# Nanobody changes against serine/threonine-protein phosphatase 5

The target was serine/threonine-protein phosphatase 5 from flowering plants.

Target sequence: MGDSSNSNVQKAEELKLRANDAFKANKFSQAVELYDQAIDLNGSNAVYWANRAFAHTKLEEYGSAVQDATKAIEIDPKYSKGYYRRGAAYLAMGKFKEALKDFQQVSGL

Starting nanobody, numbered sequentially along the chain: QVQLQESGGGLVQPGGSLRLSCAASGDFPENGHVGWYRQAPGHQRELVAVKDSPGKQLYTESVKGRFTISRDNARKMVYLQMNSLKPEDTAVYYCNAFIMTDDDLDDDLYNYWGQGTQVTVSS

Computed backbone of the complex, before any changes:
Amino acid sequence: MGDSSNSNVQKAEELKLRANDAFKANKFSQAVELYDQAIDLNGSNAVYWANRAFAHTKLEEYGSAVQDATKAIEIDPKYSKGYYRRGAAYLAMGKFKEALKDFQQVSGL
Amino acid sequence: QVQLQESGGGLVQPGGSLRLSCAASGDFPENGHVGWYRQAPGHQRELVAVKDSPGKQLYTESVKGRFTISRDNARKMVYLQMNSLKPEDTAVYYCNAFIMTDDDLDDDLYNYWGQGTQVTVSS
């Protein structure tokens, strides 16, 4: 039998899958709420933060997207999607120098 | 798997034009991130132009107004139209794609490069 921490990890993953379904249905506000709950249960998963960043980008909430993508990068500095999500948000904000740096990090340059 | 192949490079006089083409093969996504990079002798490879998944374009400052990135999803082609070429544009130009699905939130991002095409701007 897993401990409460193991149960929380499993529950967080189930919430992330439901958030992904909402995202794919273009229900971006609902996706954010479900990612919030996943992160509350397991805040050390870079994928949850990067997915919430993408949902924020779809809602044109670019500041929140940058914050979430940055957290994903802090959790896993080799997570290319973290840099891609931040670069995309920066590009949408017109922050071209910042977007260039992040896209070059994705490409390994 | 995706393979990228550039063409259209060559020798051109200052003020001239070239159109670079990048043919994609394999599982090339319709809405993927595409870009052009260049590398001049003694320099690092640098981003020239990007067309991101929503279609927003980004150009390095030195090519704004002269270069245009475009794509043809039906033919799986990416283009770089280069006008008013300068000697400073001399470089090997590389096509790039970040392959991810905007609808697939958990999959890894994959980074693909072509082999490059030489552009030389000289009298």

All structures and binding outcomes here were predicted from modeled complexes, not measured.

## Asp52 to Leu and Leu58 to Phe

With Asp52 to Leu and Leu58 to Phe in CDR2, the interaction was predicted to suffer badly. Leu58 had rested against the target's Leu91, Phe96, Ala99, Leu100 and Phe103, but Phe reached only Leu91 and Phe96. Leu52 merely grazed the target's Leu91, where Asp had packed. The rigid ring may have fitted this hydrophobic patch poorly, though either change could have contributed.

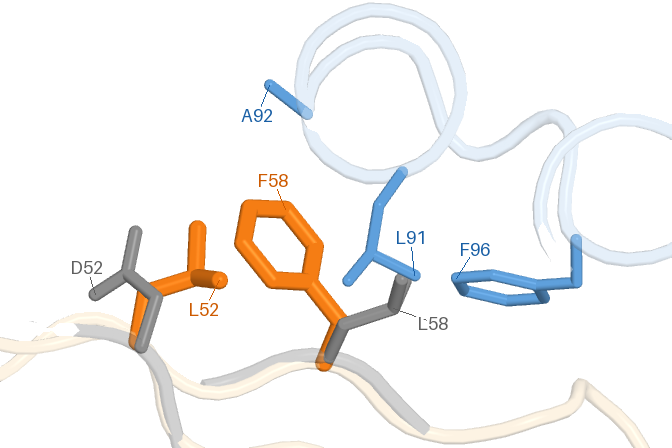
Leu58 to Phe and Asp52 to Leu near target Leu91, Ala92 and Phe96, with the old binder overlaid on the new pose (old side chains gray, new orange, target blue). Throughout, dashed lines are the polar contacts of just the one model drawn; only those that persist from model to model count as bonds in the text.

## Phe98 to Gly, Asp102 to Phe and Leu105 to Ser

With Phe98 to Gly, Asp102 to Phe and Leu105 to Ser installed in CDR3, the nanobody was expected to be an inferior binder. Gly98 gave up packing against the target's Tyr84, Val106 and Ser107. Ser105 left the pocket formed by target Asn20, Phe23, Asn51 and Phe54, and Phe102 moved in. Refilling that pocket apparently did not offset the losses.

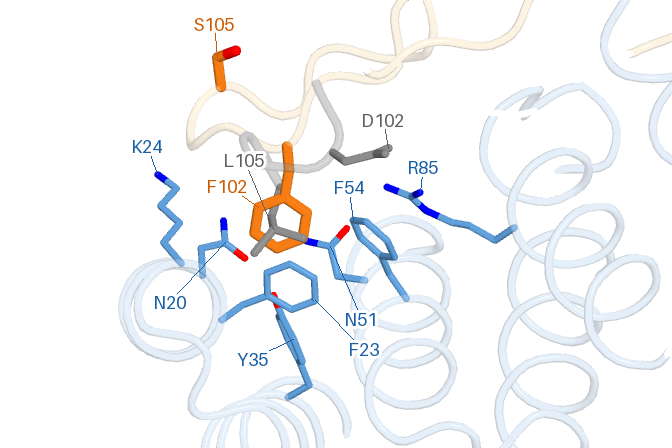
Asp102 to Phe and Leu105 to Ser near target Asn20, Phe23, Asn51 and Phe54, with the old binder overlaid on the new pose.

## Leu105 to Trp

Relative to the template, the best design so far, the Leu105 to Trp mutant was predicted to bind worse. Trp kept leucine's contacts, reached the target's Lys24 and added hydrogen bonds to its Asn20 and Tyr35. The contacts did not explain the decline, although the pocket may suit a smaller side chain than a bulky indole.

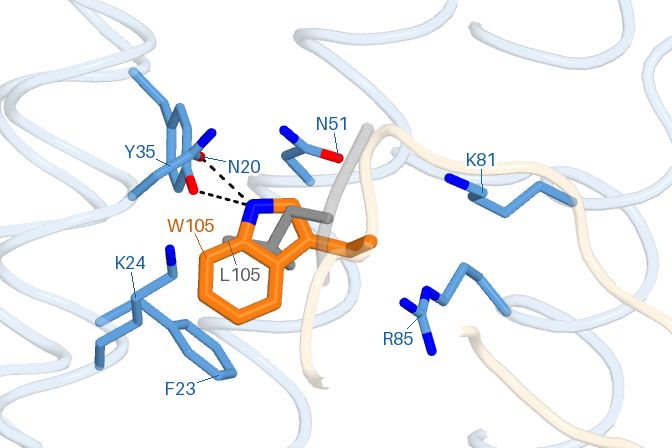
Leu105 to Trp among target Asn20, Phe23, Lys24 and Tyr35.

## Asp52 to Glu and Asp102 to Glu

For the mutant carrying Asp52 to Glu and Asp102 to Glu, predicted association was on par with the template. The longer Glu52 still packed against the target's Leu91 and now also touched and hydrogen-bonded to its Tyr84. Neither acid at binder position 102 made lasting contact. Both changes preserved charge, which may explain why they were tolerated.

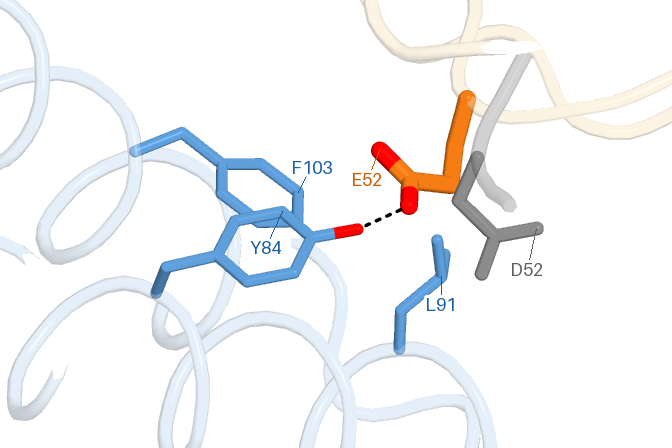
Asp52 to Glu near target Tyr84, Leu91 and Phe103.

## Asp102 to Gly and Leu105 to Phe

The mutant with Asp102 to Gly and Leu105 to Phe was expected to bind less tightly than the template. Position 102 stayed clear of the target. Phe105 occupied leucine's pocket and extended to target Lys24, while the neighboring Asp106 lost its hydrogen bond to target Asn20. The ring may have nudged the loop, or glycine may have loosened it.

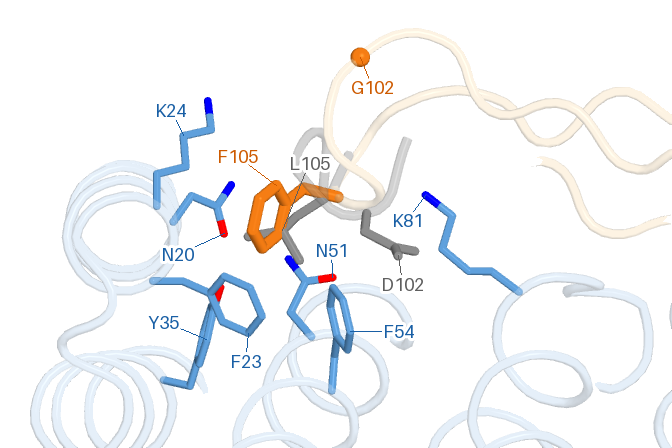
Leu105 to Phe and Asp102 to Gly, with target Asn20, Phe23, Lys24 and Phe54.

## Leu58 to Glu, Phe98 to Tyr and Asp106 to Phe

For Leu58 to Glu, Phe98 to Tyr and Asp106 to Phe, the takeaway was that predicted binding deteriorated sharply. The complex could not be modeled reliably, so the new contacts were unknown. Chemically, Glu58 brought charge to a position facing a hydrophobic patch. Phe106 could not reproduce aspartate's salt bridge to the target's Lys16 or its hydrogen bonds to Asn20 and Asn51. Either could have been costly.

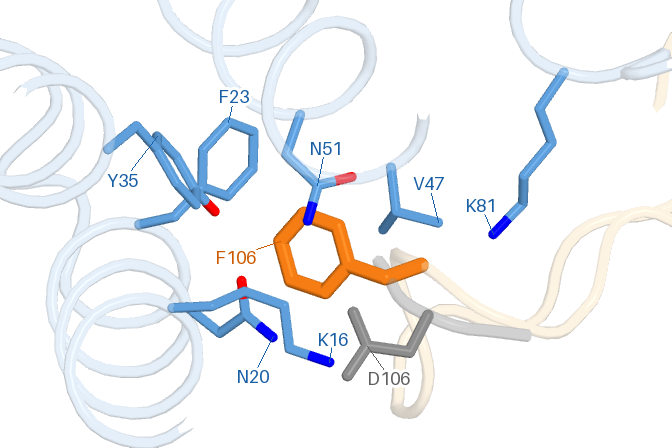
Asp106 to Phe, with target Lys16, Asn20 and Asn51.

## His33 to Ile, Asp103 to Ser and Leu105 to Phe

With His33 to Ile, Asp103 to Ser and Leu105 to Phe, the modeled interaction suffered. In CDR1, Ile33 packed against the target's Tyr84 and Phe103 as His had, and Ser103, like Asp, only brushed target Lys24. Phe105 again reached that lysine, while the binder's Leu109 and Asn111 lost contacts with target Val106. An aromatic residue at 105 had once more accompanied a decline, though it was not isolated here.

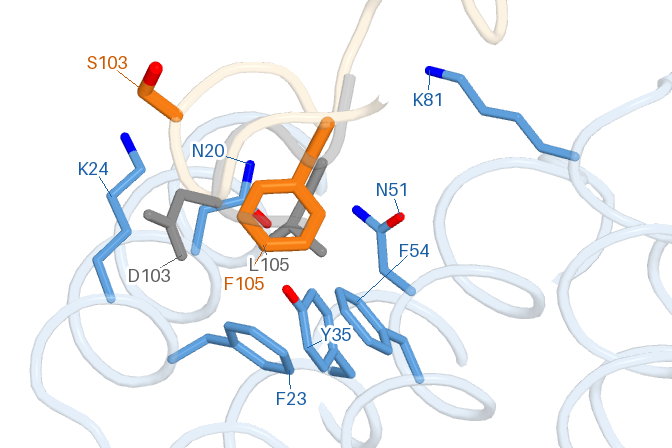
Leu105 to Phe and Asp103 to Ser near target Phe23, Lys24 and Phe54.

## Phe98 to Tyr

With Phe98 to Tyr installed alone, the nanobody was predicted to be a poorer binder. The ring still packed against the target's Tyr84, Val106 and Ser107, and Tyr added hydrogen bonds to Ser107 and the backbone of Phe103. The contacts offered no explanation. Possibly those bonds did not repay the cost of taking a hydroxyl out of water.

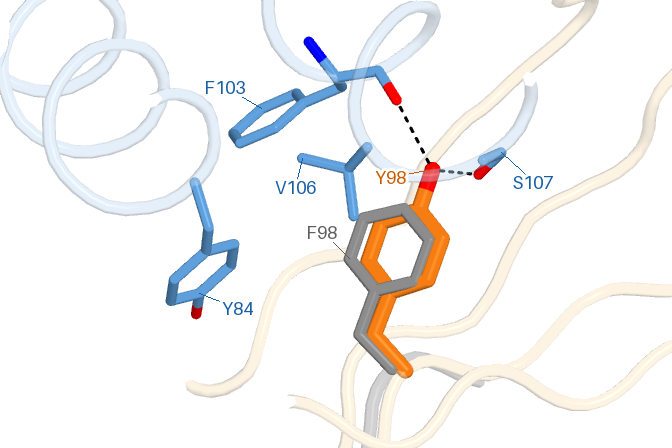
Phe98 to Tyr among target Tyr84, Phe103, Val106 and Ser107.

## Gln57 to Gly and Leu58 to Phe

Compared with the template, the Gln57 to Gly and Leu58 to Phe mutant was computed to bind more weakly. Gly57 gave up only a glancing contact with the target's Leu91. Phe58 again missed target Ala99, Leu100 and Phe103, and the binder's Lys56 again lost its packing on Leu91. The repeated pattern suggested that the ring displaced CDR2.

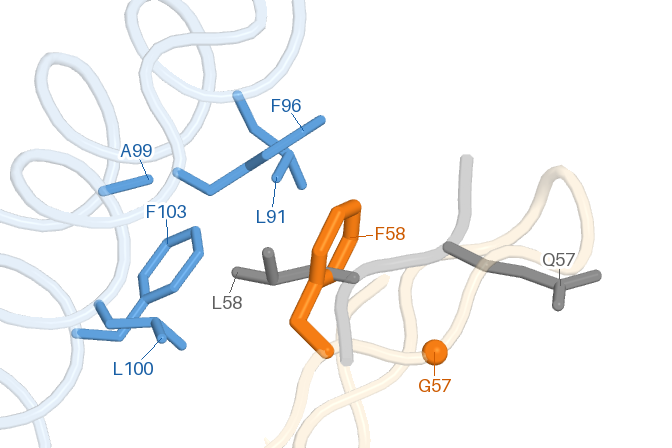
Leu58 to Phe and Gln57 to Gly beside target Leu91, Phe96, Leu100 and Phe103.

## Met100 to Leu, Asp104 to Trp and Asp106 to Glu

With Met100 to Leu, Asp104 to Trp and Asp106 to Glu, association was predicted to be less favorable than for the template. Met100 had packed against the target's Lys81 and Tyr84, whereas branched Leu only skimmed Lys81 and Arg85. Trp104 gained packing on target Phe54 and a backbone hydrogen bond to Arg85. Glu106 kept the salt bridge to target Lys16 but lost the hydrogen bond to Asn51. The losses may have outweighed the gains.

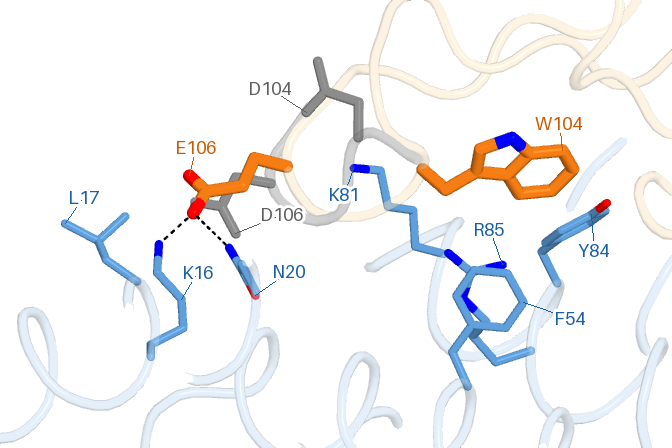
Asp106 to Glu and Asp104 to Trp near target Lys16, Asn20, Phe54 and Arg85.

## Leu58 to Gly

The Leu58 to Gly mutant was expected to bind more tightly than the template, and replaced it. Lacking a side chain, Gly made only faint contact with the target's Leu91, Phe96 and Leu100. However, the binder's Val50 now packed against Leu100, and framework Leu47 formed a backbone hydrogen bond to target Gln104. Removing bulk may have let the nanobody settle more comfortably, consistent with the declines in mutants carrying Phe or Glu here.

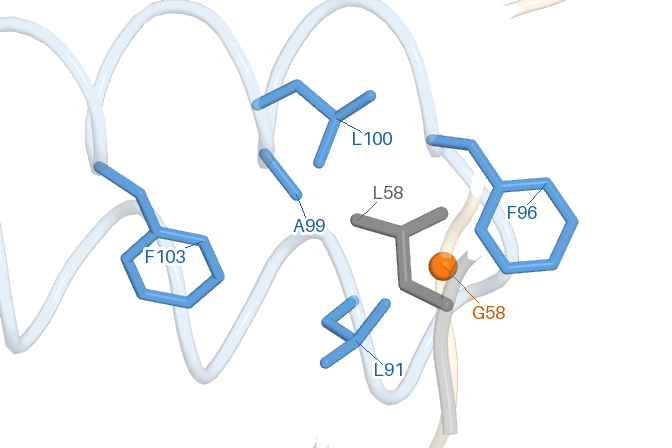
Leu58 to Gly opposite target Leu91, Phe96, Leu100 and Phe103.

## Asp108 to Ser

For Asp108 to Ser, predicted binding held steady, and the template was kept. Both residues only grazed the target's Lys81, so the negative charge at this CDR3 position seemed to contribute little.

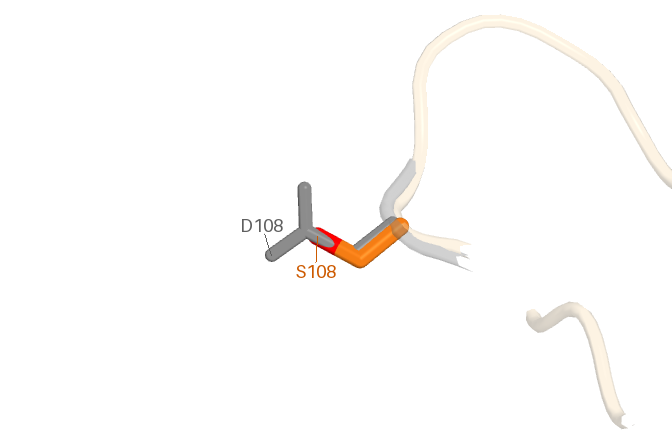
Asp108 to Ser, with no target residue near enough to draw.

## Phe98 to Val and Asp107 to Ala

With Phe98 to Val and Asp107 to Ala, the modeled interaction benefited, and both changes were carried forward. In the template, Phe98 had touched the target's Tyr84, Phe103, Val106 and Ser107, while Val kept only Val106. Ala107 retained the hydrogen bond to target Lys81, which ran through the backbone and needed no acid. The binder's Leu109 gained packing on target Ser80. A compact hydrophobe at 98 may have eased crowding, but the two changes' effects could not be separated.

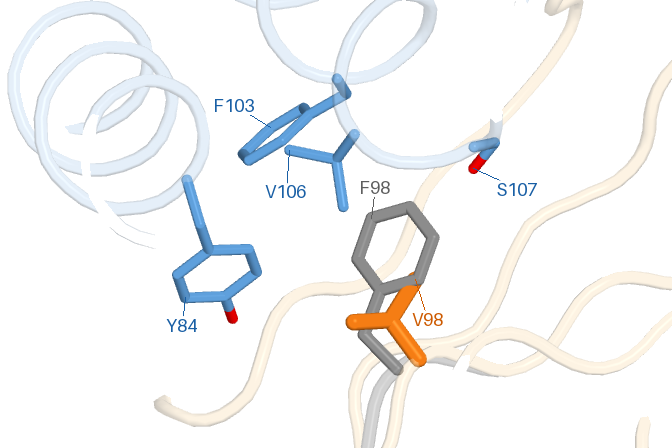
Phe98 to Val near target Tyr84, Phe103, Val106 and Ser107.

## Lys56 to Leu

With Lys56 to Leu installed, the nanobody was predicted to be an equivalent binder, and the change was not retained. Leu kept lysine's packing on the target's Leu91 and added Ala92, while the binder's Tyr37 lost contact with target Gln104. Lysine's hydrocarbon stem had probably been doing much the same job as leucine.

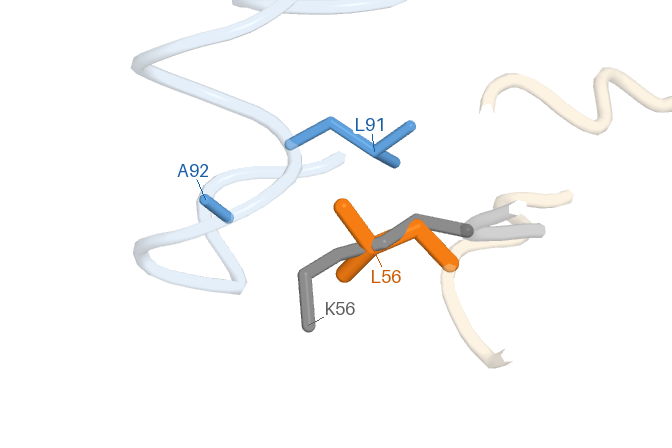
Lys56 to Leu beside target Leu91 and Ala92.

## Val50 to Ala

Relative to the template, the Val50 to Ala mutant was predicted to bind worse. Both CDR2 residues packed against the target's Phe103, so the contact partner alone did not explain the result. Alanine's lone methyl group presumably covered less of the ring than branched valine.

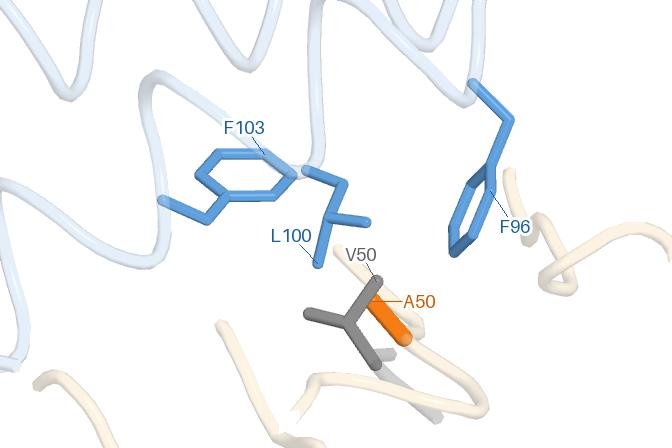
Val50 to Ala near target Phe96, Leu100 and Phe103.

## Asp106 to Gln and Leu109 to Arg

For the mutant carrying Asp106 to Gln and Leu109 to Arg, predicted association was strongly disfavored. Despite lying near the target's like-charged Glu13, Asp106 had formed a salt bridge to Lys16 and hydrogen bonds to Asn20 and Asn51. Neutral Gln made no lasting contact. Leu109 had packed against target Ser80, Lys81, Tyr84 and Val106, but Arg engaged only Ser80, to which it hydrogen-bonded. CDR3 thus seemed to lose both a charged anchor and a hydrophobic one.

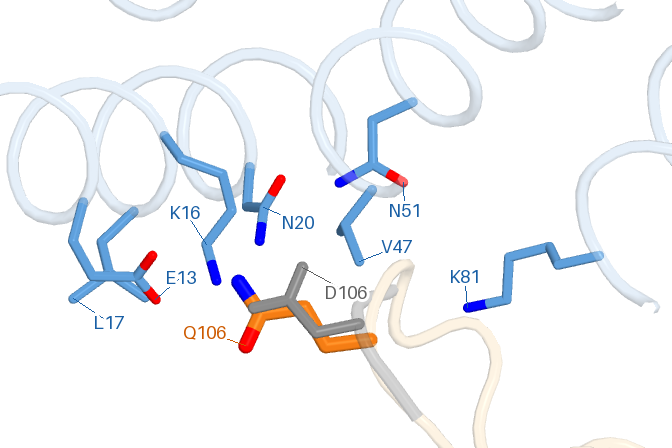
Asp106 to Gln near target Glu13, Lys16, Asn20 and Asn51.

## Lys56 to Arg, Gln57 to Thr and Asn111 to Val

The mutant with Lys56 to Arg, Gln57 to Thr and Asn111 to Val was expected to bind more tightly than the template, and all three changes were kept. Arg56 extended lysine's packing on the target's Leu91 to Ala92, while Thr57 stayed as peripheral as Gln. Val111 packed against target Val106 as well as Ser107, where Asn had touched only Ser107. The binder's His33 gained a hydrogen bond to target Tyr84, and Val98 gained packing on it. Better nonpolar coverage may have helped, though no change was isolated.

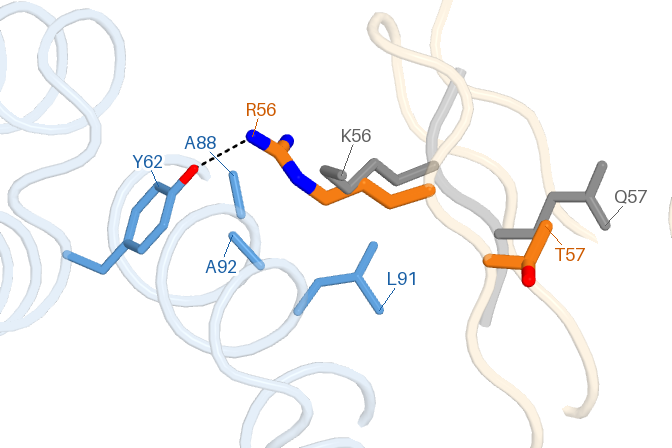
Lys56 to Arg and Gln57 to Thr near target Tyr62, Ala88, Leu91 and Ala92.

## The best design and what the target wants

That last mutant was the best overall, predicted to bind far better than the starting nanobody and with a confidently modeled interface. It carried Arg56, Thr57, Gly58, Val98, Ala107 and Val111.

Final sequence: QVQLQESGGGLVQPGGSLRLSCAASGDFPENGHVGWYRQAPGHQRELVAVKDSPGRTGYTESVKGRFTISRDNARKMVYLQMNSLKPEDTAVYYCNAVIMTDDDLDADLYVYWGQGTQVTVSS

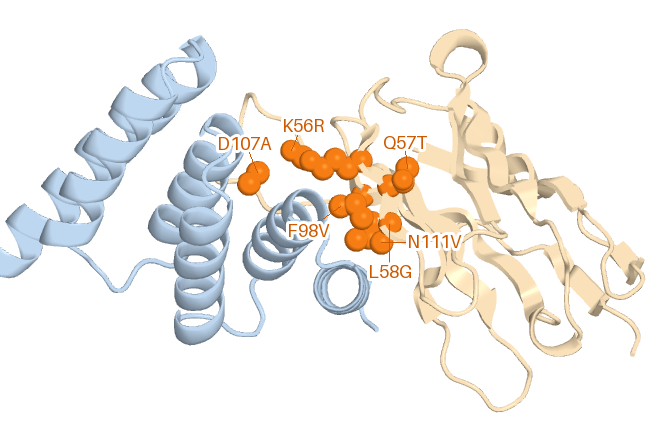
The final complex, with the target pale blue, the binder pale orange and the side chains that differ from the start as orange spheres.

The predictions favored a CDR3 anchored by Leu105 against the target's Asn20, Phe23 and Phe54, and by Asp106 pairing with its Lys16, Asn20 and Asn51. Around target Lys81, Tyr84, Val106 and Ser107, they favored aliphatic side chains: Val98, Met100, Leu109 and Val111. Several of these preferences rested on combined changes and so remained tentative.

At the target's hydrophobic patch from Leu91 to Phe103, the predictions favored Val at binder position 50 and no side chain at 58. The binder's His33 engaged target Tyr84, and framework residues Tyr37, Arg45, Leu47 and Trp113 covered the stretch from target Leu100 to Leu109. Binder positions 56 and 108 tolerated a loss of charge.

The predictions argued against aromatic residues at binder positions 58 and 105, Tyr at 98, shrinking Val50, replacing Asp106, and adding charge at 58 or 109. They favored side chains sized to their sites over those that simply made more contacts.